Designing a minibinder against a Thalassobaculum response regulatory domain

The target is a response regulatory domain-containing protein from Thalassobaculum.

Target sequence: MGPRTALVADDCALTREVHADLLRSIGLAVTAVGSGNAAAEAVRRAIAAHRRVYDLTLLDFDMADGDGLSSARQIRSAQAGLWAAPLLCVTGHRLDRVEPACFAAGFDAVLSKPFRLETVARWLRNPAVG

Starting binder: DPAFEALKEMLKLNIVMFEEGPTPESEARYDELAEIFQANPIPESEEKFDEIQAYAERVRRKYQ

Predicted starting complex, target first:
């Protein structure tokens, strides 16, 4: 299996690093950013430069410069007509409180923070078929 | 800082449970740490960031 890429966005540097290191431990090349707007820009840049999307994107729900919902909408818009790669929300909030807004914004799943590798790895082996 | 220490141990347990499989003991410990982590924000510092980076590197090396 060739190298896969992941994008991680969280405005807490410690949590962001833990999430990035977890994904690196299973062989992913990780881009880590501190805001939802930076995440959306990273996606647009990857498409423009390589005509490819990240194989996995994880966004924190609450971020000061572009929250998770806004970022997800921007990412789904940028990826329109391309592979709808897994987009996961990671949150410290109660899942049932945020799930409806997350799914409406285009997230495929909502996970507790910090995420479990087992849960996330399943998305890599079973990408959503369009 | 108990939330910071919880985050570090959750990083290790996360990798260990993925590579070796969870046990009832490791699942219970992970849930306990998650509760501690969620109870308080972690004040950031350069020292904590440097510490977590070094710790993550060491944990990753154990599994090649």

All structures and effects on binding here are computational predictions, not measurements.

Round 1. Binder Y30, in helix 2, lies against target R116 and hydrogen-bonds to the backbone of target P114. Does Y30N make the association less stable? Prediction: Yes, it becomes less stable. Asparagine only grazes R116 and loses the hydrogen bond, probably because it is too short.

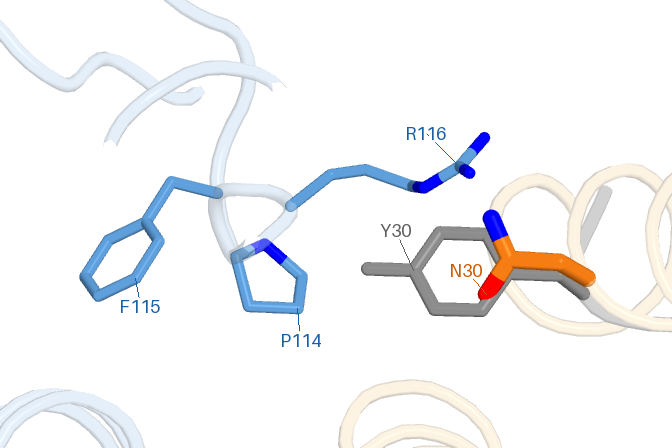
Y30N beside target P114, F115 and R116, with the old side chain gray, the new one orange and target residues blue. The close-ups each come from a single predicted structure, whose polar contacts are dashed; a bond that most other predictions lack is treated as absent in the text.

Round 2. Binder F18 rests on target I26, L117, E118 and A121, binder E27 forms a salt bridge with target R116, and binder I42 touches target L14. Do F18M, E27R and I42Y together strengthen or weaken binding? Prediction: They weaken it greatly. No reliable bound structure emerges. Losing the ring and placing a positive charge near R116 are both plausible causes.

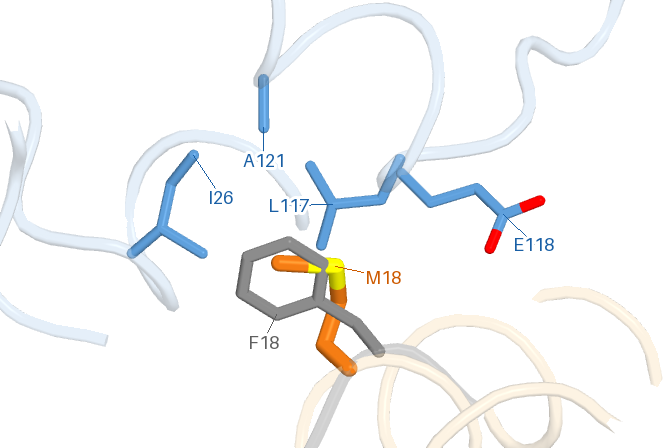
F18M with target I26, L117, E118 and A121.

Round 3. Binder N14, in helix 1, contacts target L22 and R116 and hydrogen-bonds to the backbone of target F115 and L117. If the parent sequence acquires N14L, which way would binding move? Prediction: Sharply downward, with no dependable placement of the binder. Leucine is similar in size, but its side chain cannot hydrogen-bond, which likely leaves that backbone unsatisfied.

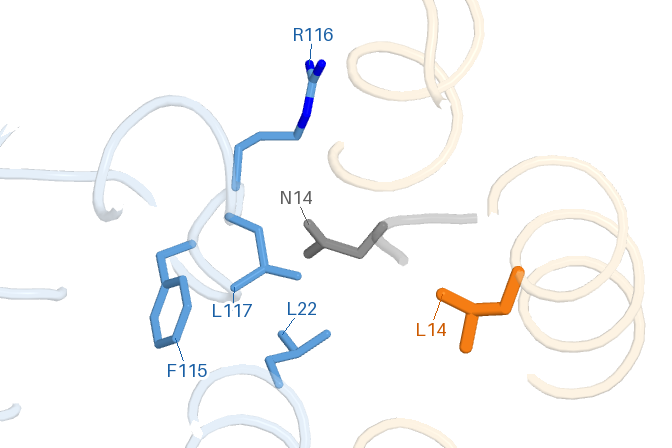
N14L laid onto the parent's pose, near target L22, F115, R116 and L117.

Round 4. Do N14A and F18D, replacing that same asparagine and the binder ring beside target I26 and L117, destabilize the complex? Prediction: Yes, severely, and the binding mode becomes uncertain. Alanine offers no side-chain hydrogen bonds and aspartate brings charge to a largely nonpolar patch, so either could be responsible.

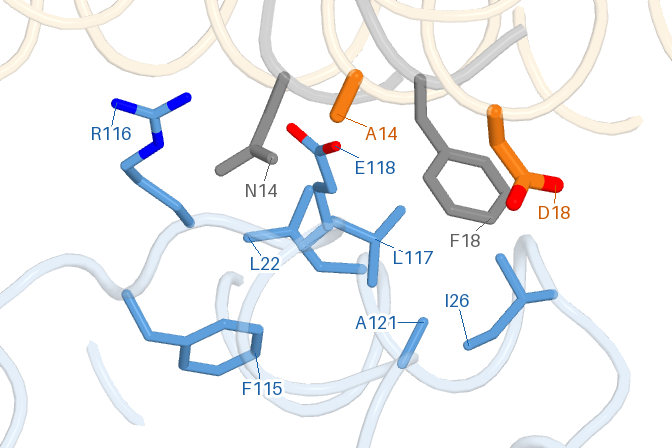
N14A and F18D with target L22, I26, F115 to E118 and A121.

Round 5. Binder I42, in a loop, touches target L14, while binder F49, in helix 3, covers target A13, L14 and E17. Do I42L and F49Y strengthen or weaken binding? Prediction: They strengthen it, and both enter the parent sequence. The leucine still meets target L14. The tyrosine leaves it but gains a hydrogen bond to E17, a possible source of the benefit, though neither swap is tested alone.

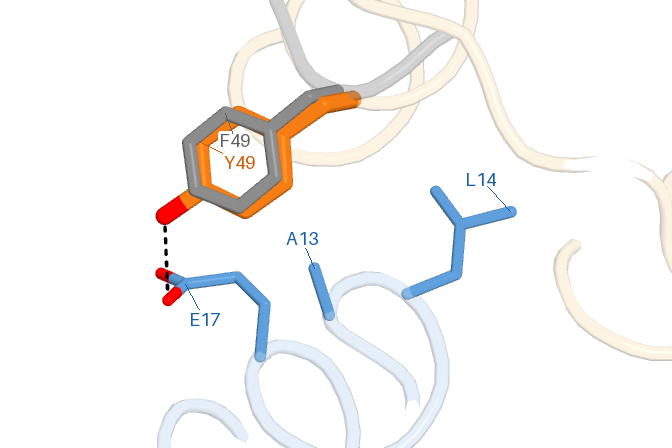
F49Y with target A13, L14 and E17.

Round 6. Binder N14 still bonds to the backbone of target F115 and L117. Which way would N14D move binding? Prediction: Steeply downward. Aspartate keeps the L117 bond and forms a salt bridge with target R116, but loses the F115 bond, perhaps because it lacks asparagine's hydrogen-bond donor. Binder Y30 and E44 also lose bonds to the target's backbone.

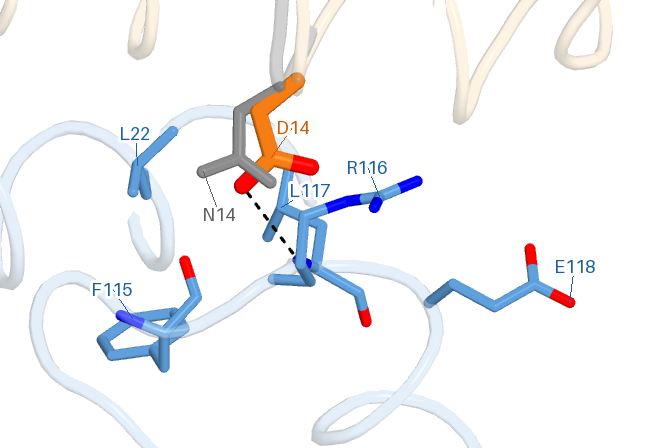
N14D with target L22 and F115 to E118.

Round 7. Binder Q53 hydrogen-bonds to target E17, and binder V59 has no lasting target contact. Do Q53K and V59A make the association less stable? Prediction: Yes, stability falls. Lysine touches E17 without the hydrogen bond, and binder I15 slips off target L22. The contacts do not settle which swap is responsible.

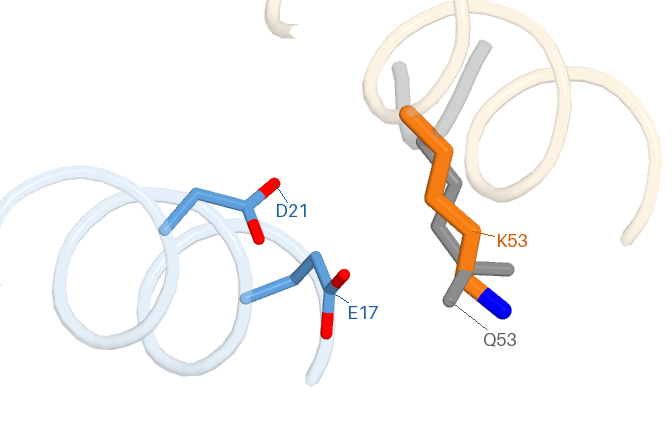
Q53K with target E17 and D21.

Round 8. Binder L11 sits on target V18, binder F37 on target K113 and P114, and binder L42 on target L14. Do L11P, F37W and L42I strengthen or weaken binding? Prediction: They weaken it drastically, leaving no credible docked arrangement. Proline may disrupt helix 1, and tryptophan may crowd the target's loop.

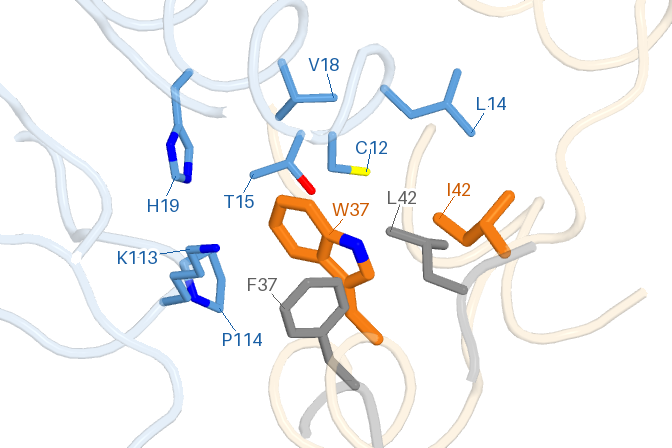
F37W and L42I amid target residues including L14, V18, K113 and P114.

Round 9. Binder F18 fills the patch around target I26 and L117, while binder L42 and K48 flank target L14. Where would binding go with F18D, L42S and K48H? Prediction: Far downward. Histidine keeps its contact, but serine lets go and aspartate merely brushes target R116. Stripping nonpolar contact from both ends of the interface is the likely cost.

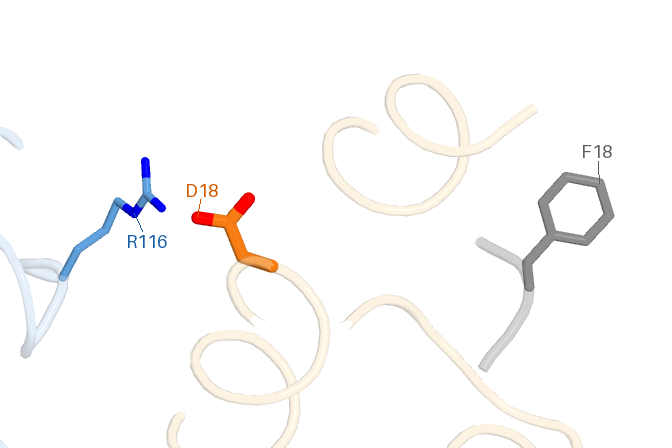
F18D near target R116, with the old binder laid onto the new pose.

Round 10. Binder F4 touches target L14, binder F18 occupies the patch by target I26, and binder R60 forms a salt bridge with target D21. Do F4L, F18Y and R60Q destabilize the complex? Prediction: Yes, greatly. Leucine loses its contact, tyrosine keeps the patch except for target E118, and glutamine trades the salt bridge for a bond to D21's backbone. These losses may add up.

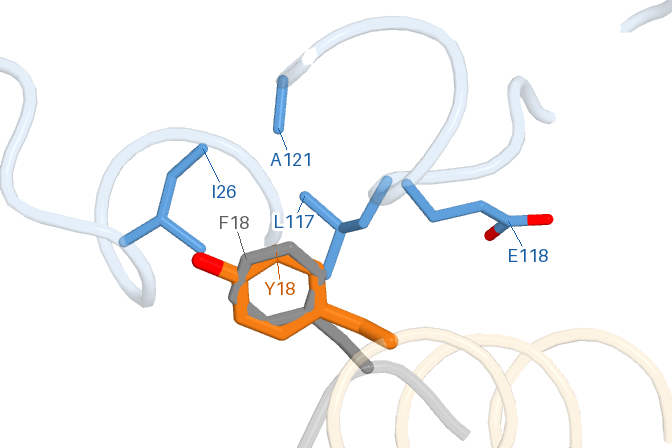
F18Y with target I26, L117, E118 and A121.

Round 11. Binder L7 contacts target L14, V18 and P114. Binder Y30 bonds to the backbone of target P114 and F115, and binder E44 to that of target A13. Do L7I, Y30E and E44K strengthen or weaken binding? Prediction: They weaken it severely, and no trustworthy complex results. Charge changes at two backbone-binding positions could explain this, as could isoleucine's different shape.

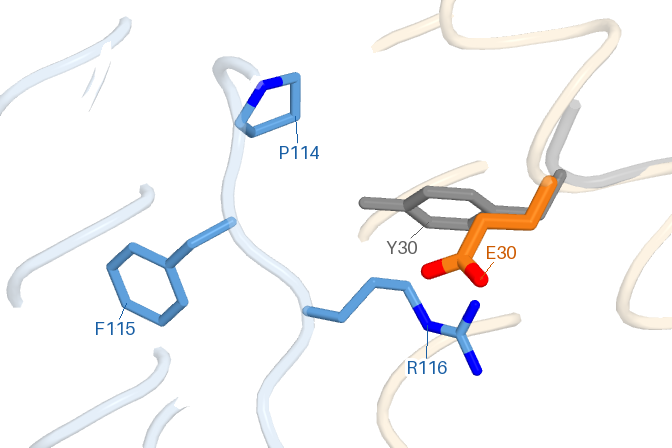
Y30E laid onto the parent's pose, beside target P114, F115 and R116.

Round 12. Binder A56, in helix 3, rests against target D21. If the parent sequence acquires A56G, which way would binding move? Prediction: Upward, so the swap is kept. Glycine hardly touches D21, binder L11 gains contact with target L22, and binder Y30 loses its bond to target P114. Removing the methyl group may let the helices settle differently, though the contacts give no clear explanation.

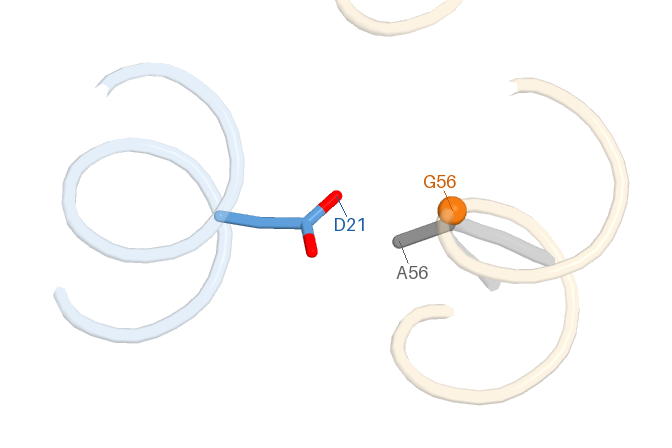
A56G with target D21.

Round 13. Binder F37 lies on target K113 and P114, and binder I52 on target V18. Do F37R and I52L make the association less stable? Prediction: Yes, stability drops. Leucine adds contacts with target L14 and E17, but arginine finds no lasting partner. The missing ring, or a positive charge near K113, may outweigh the extra packing.

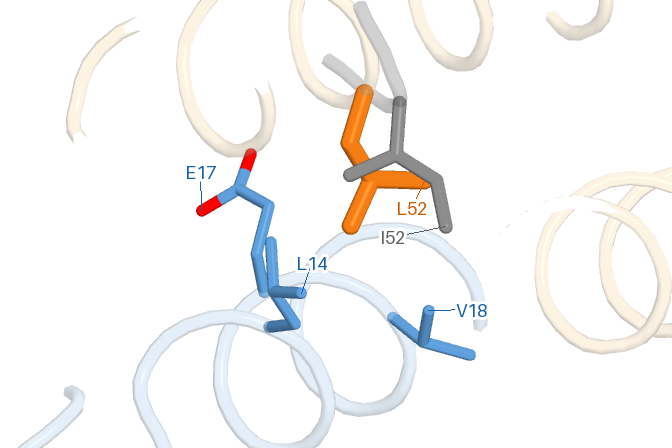
I52L with target L14, E17 and V18.

Round 14. Binder Q53 now touches target E17 without a hydrogen bond, and Q64, the binder's last residue, has no regular contact. Do Q53K and Q64A strengthen or weaken binding? Prediction: Neither; it stays about the same, and the parent sequence is unchanged. Lysine preserves the contact without forming a salt bridge, so it seems to add little.

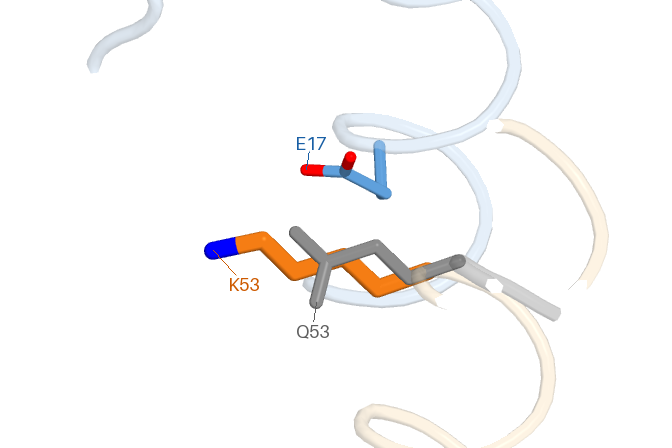
Q53K with target E17.

Round 15. Binder N14 bonds to the backbone of target F115 and L117, binder E19 has no steady partner, and binder Q53 touches target E17. Where would binding go with N14D, E19K and Q53K? Prediction: Upward, and all three are carried forward. Aspartate keeps the L117 bond, K53 stays on E17, and K19 adds a hydrogen bond to the backbone of target S25. That bond, or the added positive charge, may offset aspartate's predicted cost in round 6, but the parent sequence has also gained G56 since then.

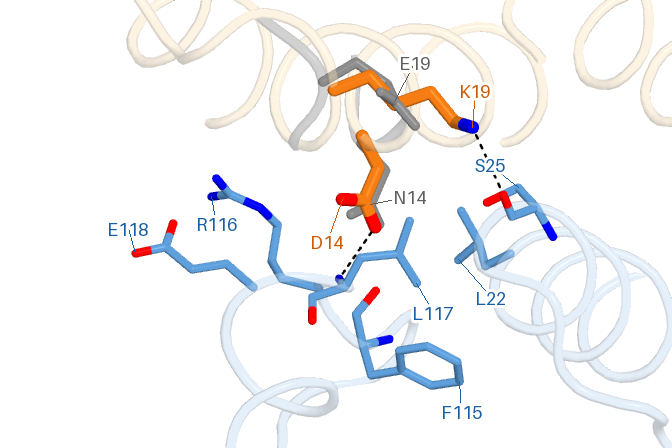
N14D and E19K with target L22, S25 and F115 to E118.

Round 16. Binder M17 grazes target R116, and binder Y30 lies against it. Binder R60 pairs with target D21 but sits near the positive target R24. Do M17L, Y30R and R60L destabilize the complex? Prediction: No, stability is about the same, and the swaps are not kept. Binder L17 makes no lasting contact. Binder R30 bonds to the backbone of target P114 and F115 but brings like charge near R116, while binder L60 sheds both the salt bridge and the repulsion. Gains and losses may cancel.

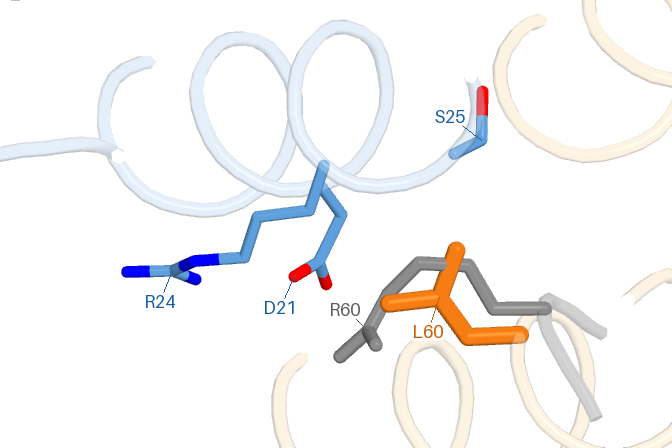
R60L with target D21, R24 and S25.

The best design comes from round 15. It carries N14D, E19K, I42L, F49Y, Q53K and A56G, and is predicted to bind far better than the starting binder.

Final binder: DPAFEALKEMLKLDIVMFKEGPTPESEARYDELAEIFQANPLPESEEKYDEIKAYGERVRRKYQ

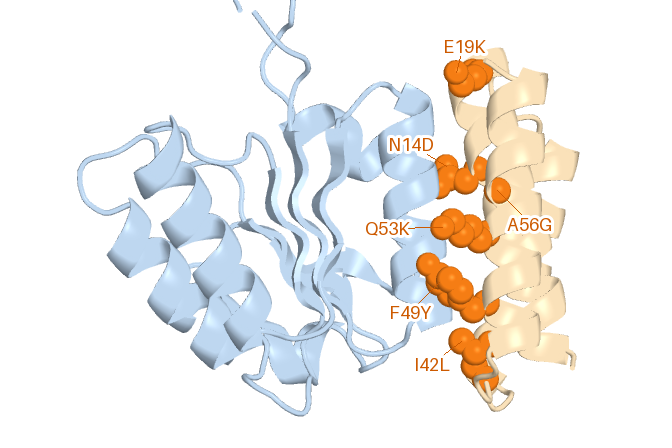
The final complex, with the target pale blue, the binder pale orange and side chains that differ from the start as orange spheres.

What does this target want from a binder? The predictions favor nonpolar side chains at binder positions 4, 7, 11, 15, 42 and 52, covering target L14, V18 and L22. They also favor phenylalanine at binder 18, against target I26 and L117, and at binder 37, against target P114, although these rings are only ever replaced alongside other swaps.

Binder position 14 appears to need a small polar side chain that bonds to the backbone of target L117: asparagine, or aspartate in the company of binder K19, K53 and G56. Binder 30 seems to need a side chain long enough to reach target R116, and glycine is favored over alanine at binder 56. Around the rim, the best modelled interface pairs binder E27 with target R116, binder Y49 with target E17 and binder R60 with target D21, while binder K19 and E44 bond to the target's backbone.

The predictions argue against leucine at binder 14 and asparagine at binder 30 and, less directly, against proline within helix 1 and charged or small polar replacements for the nonpolar anchors.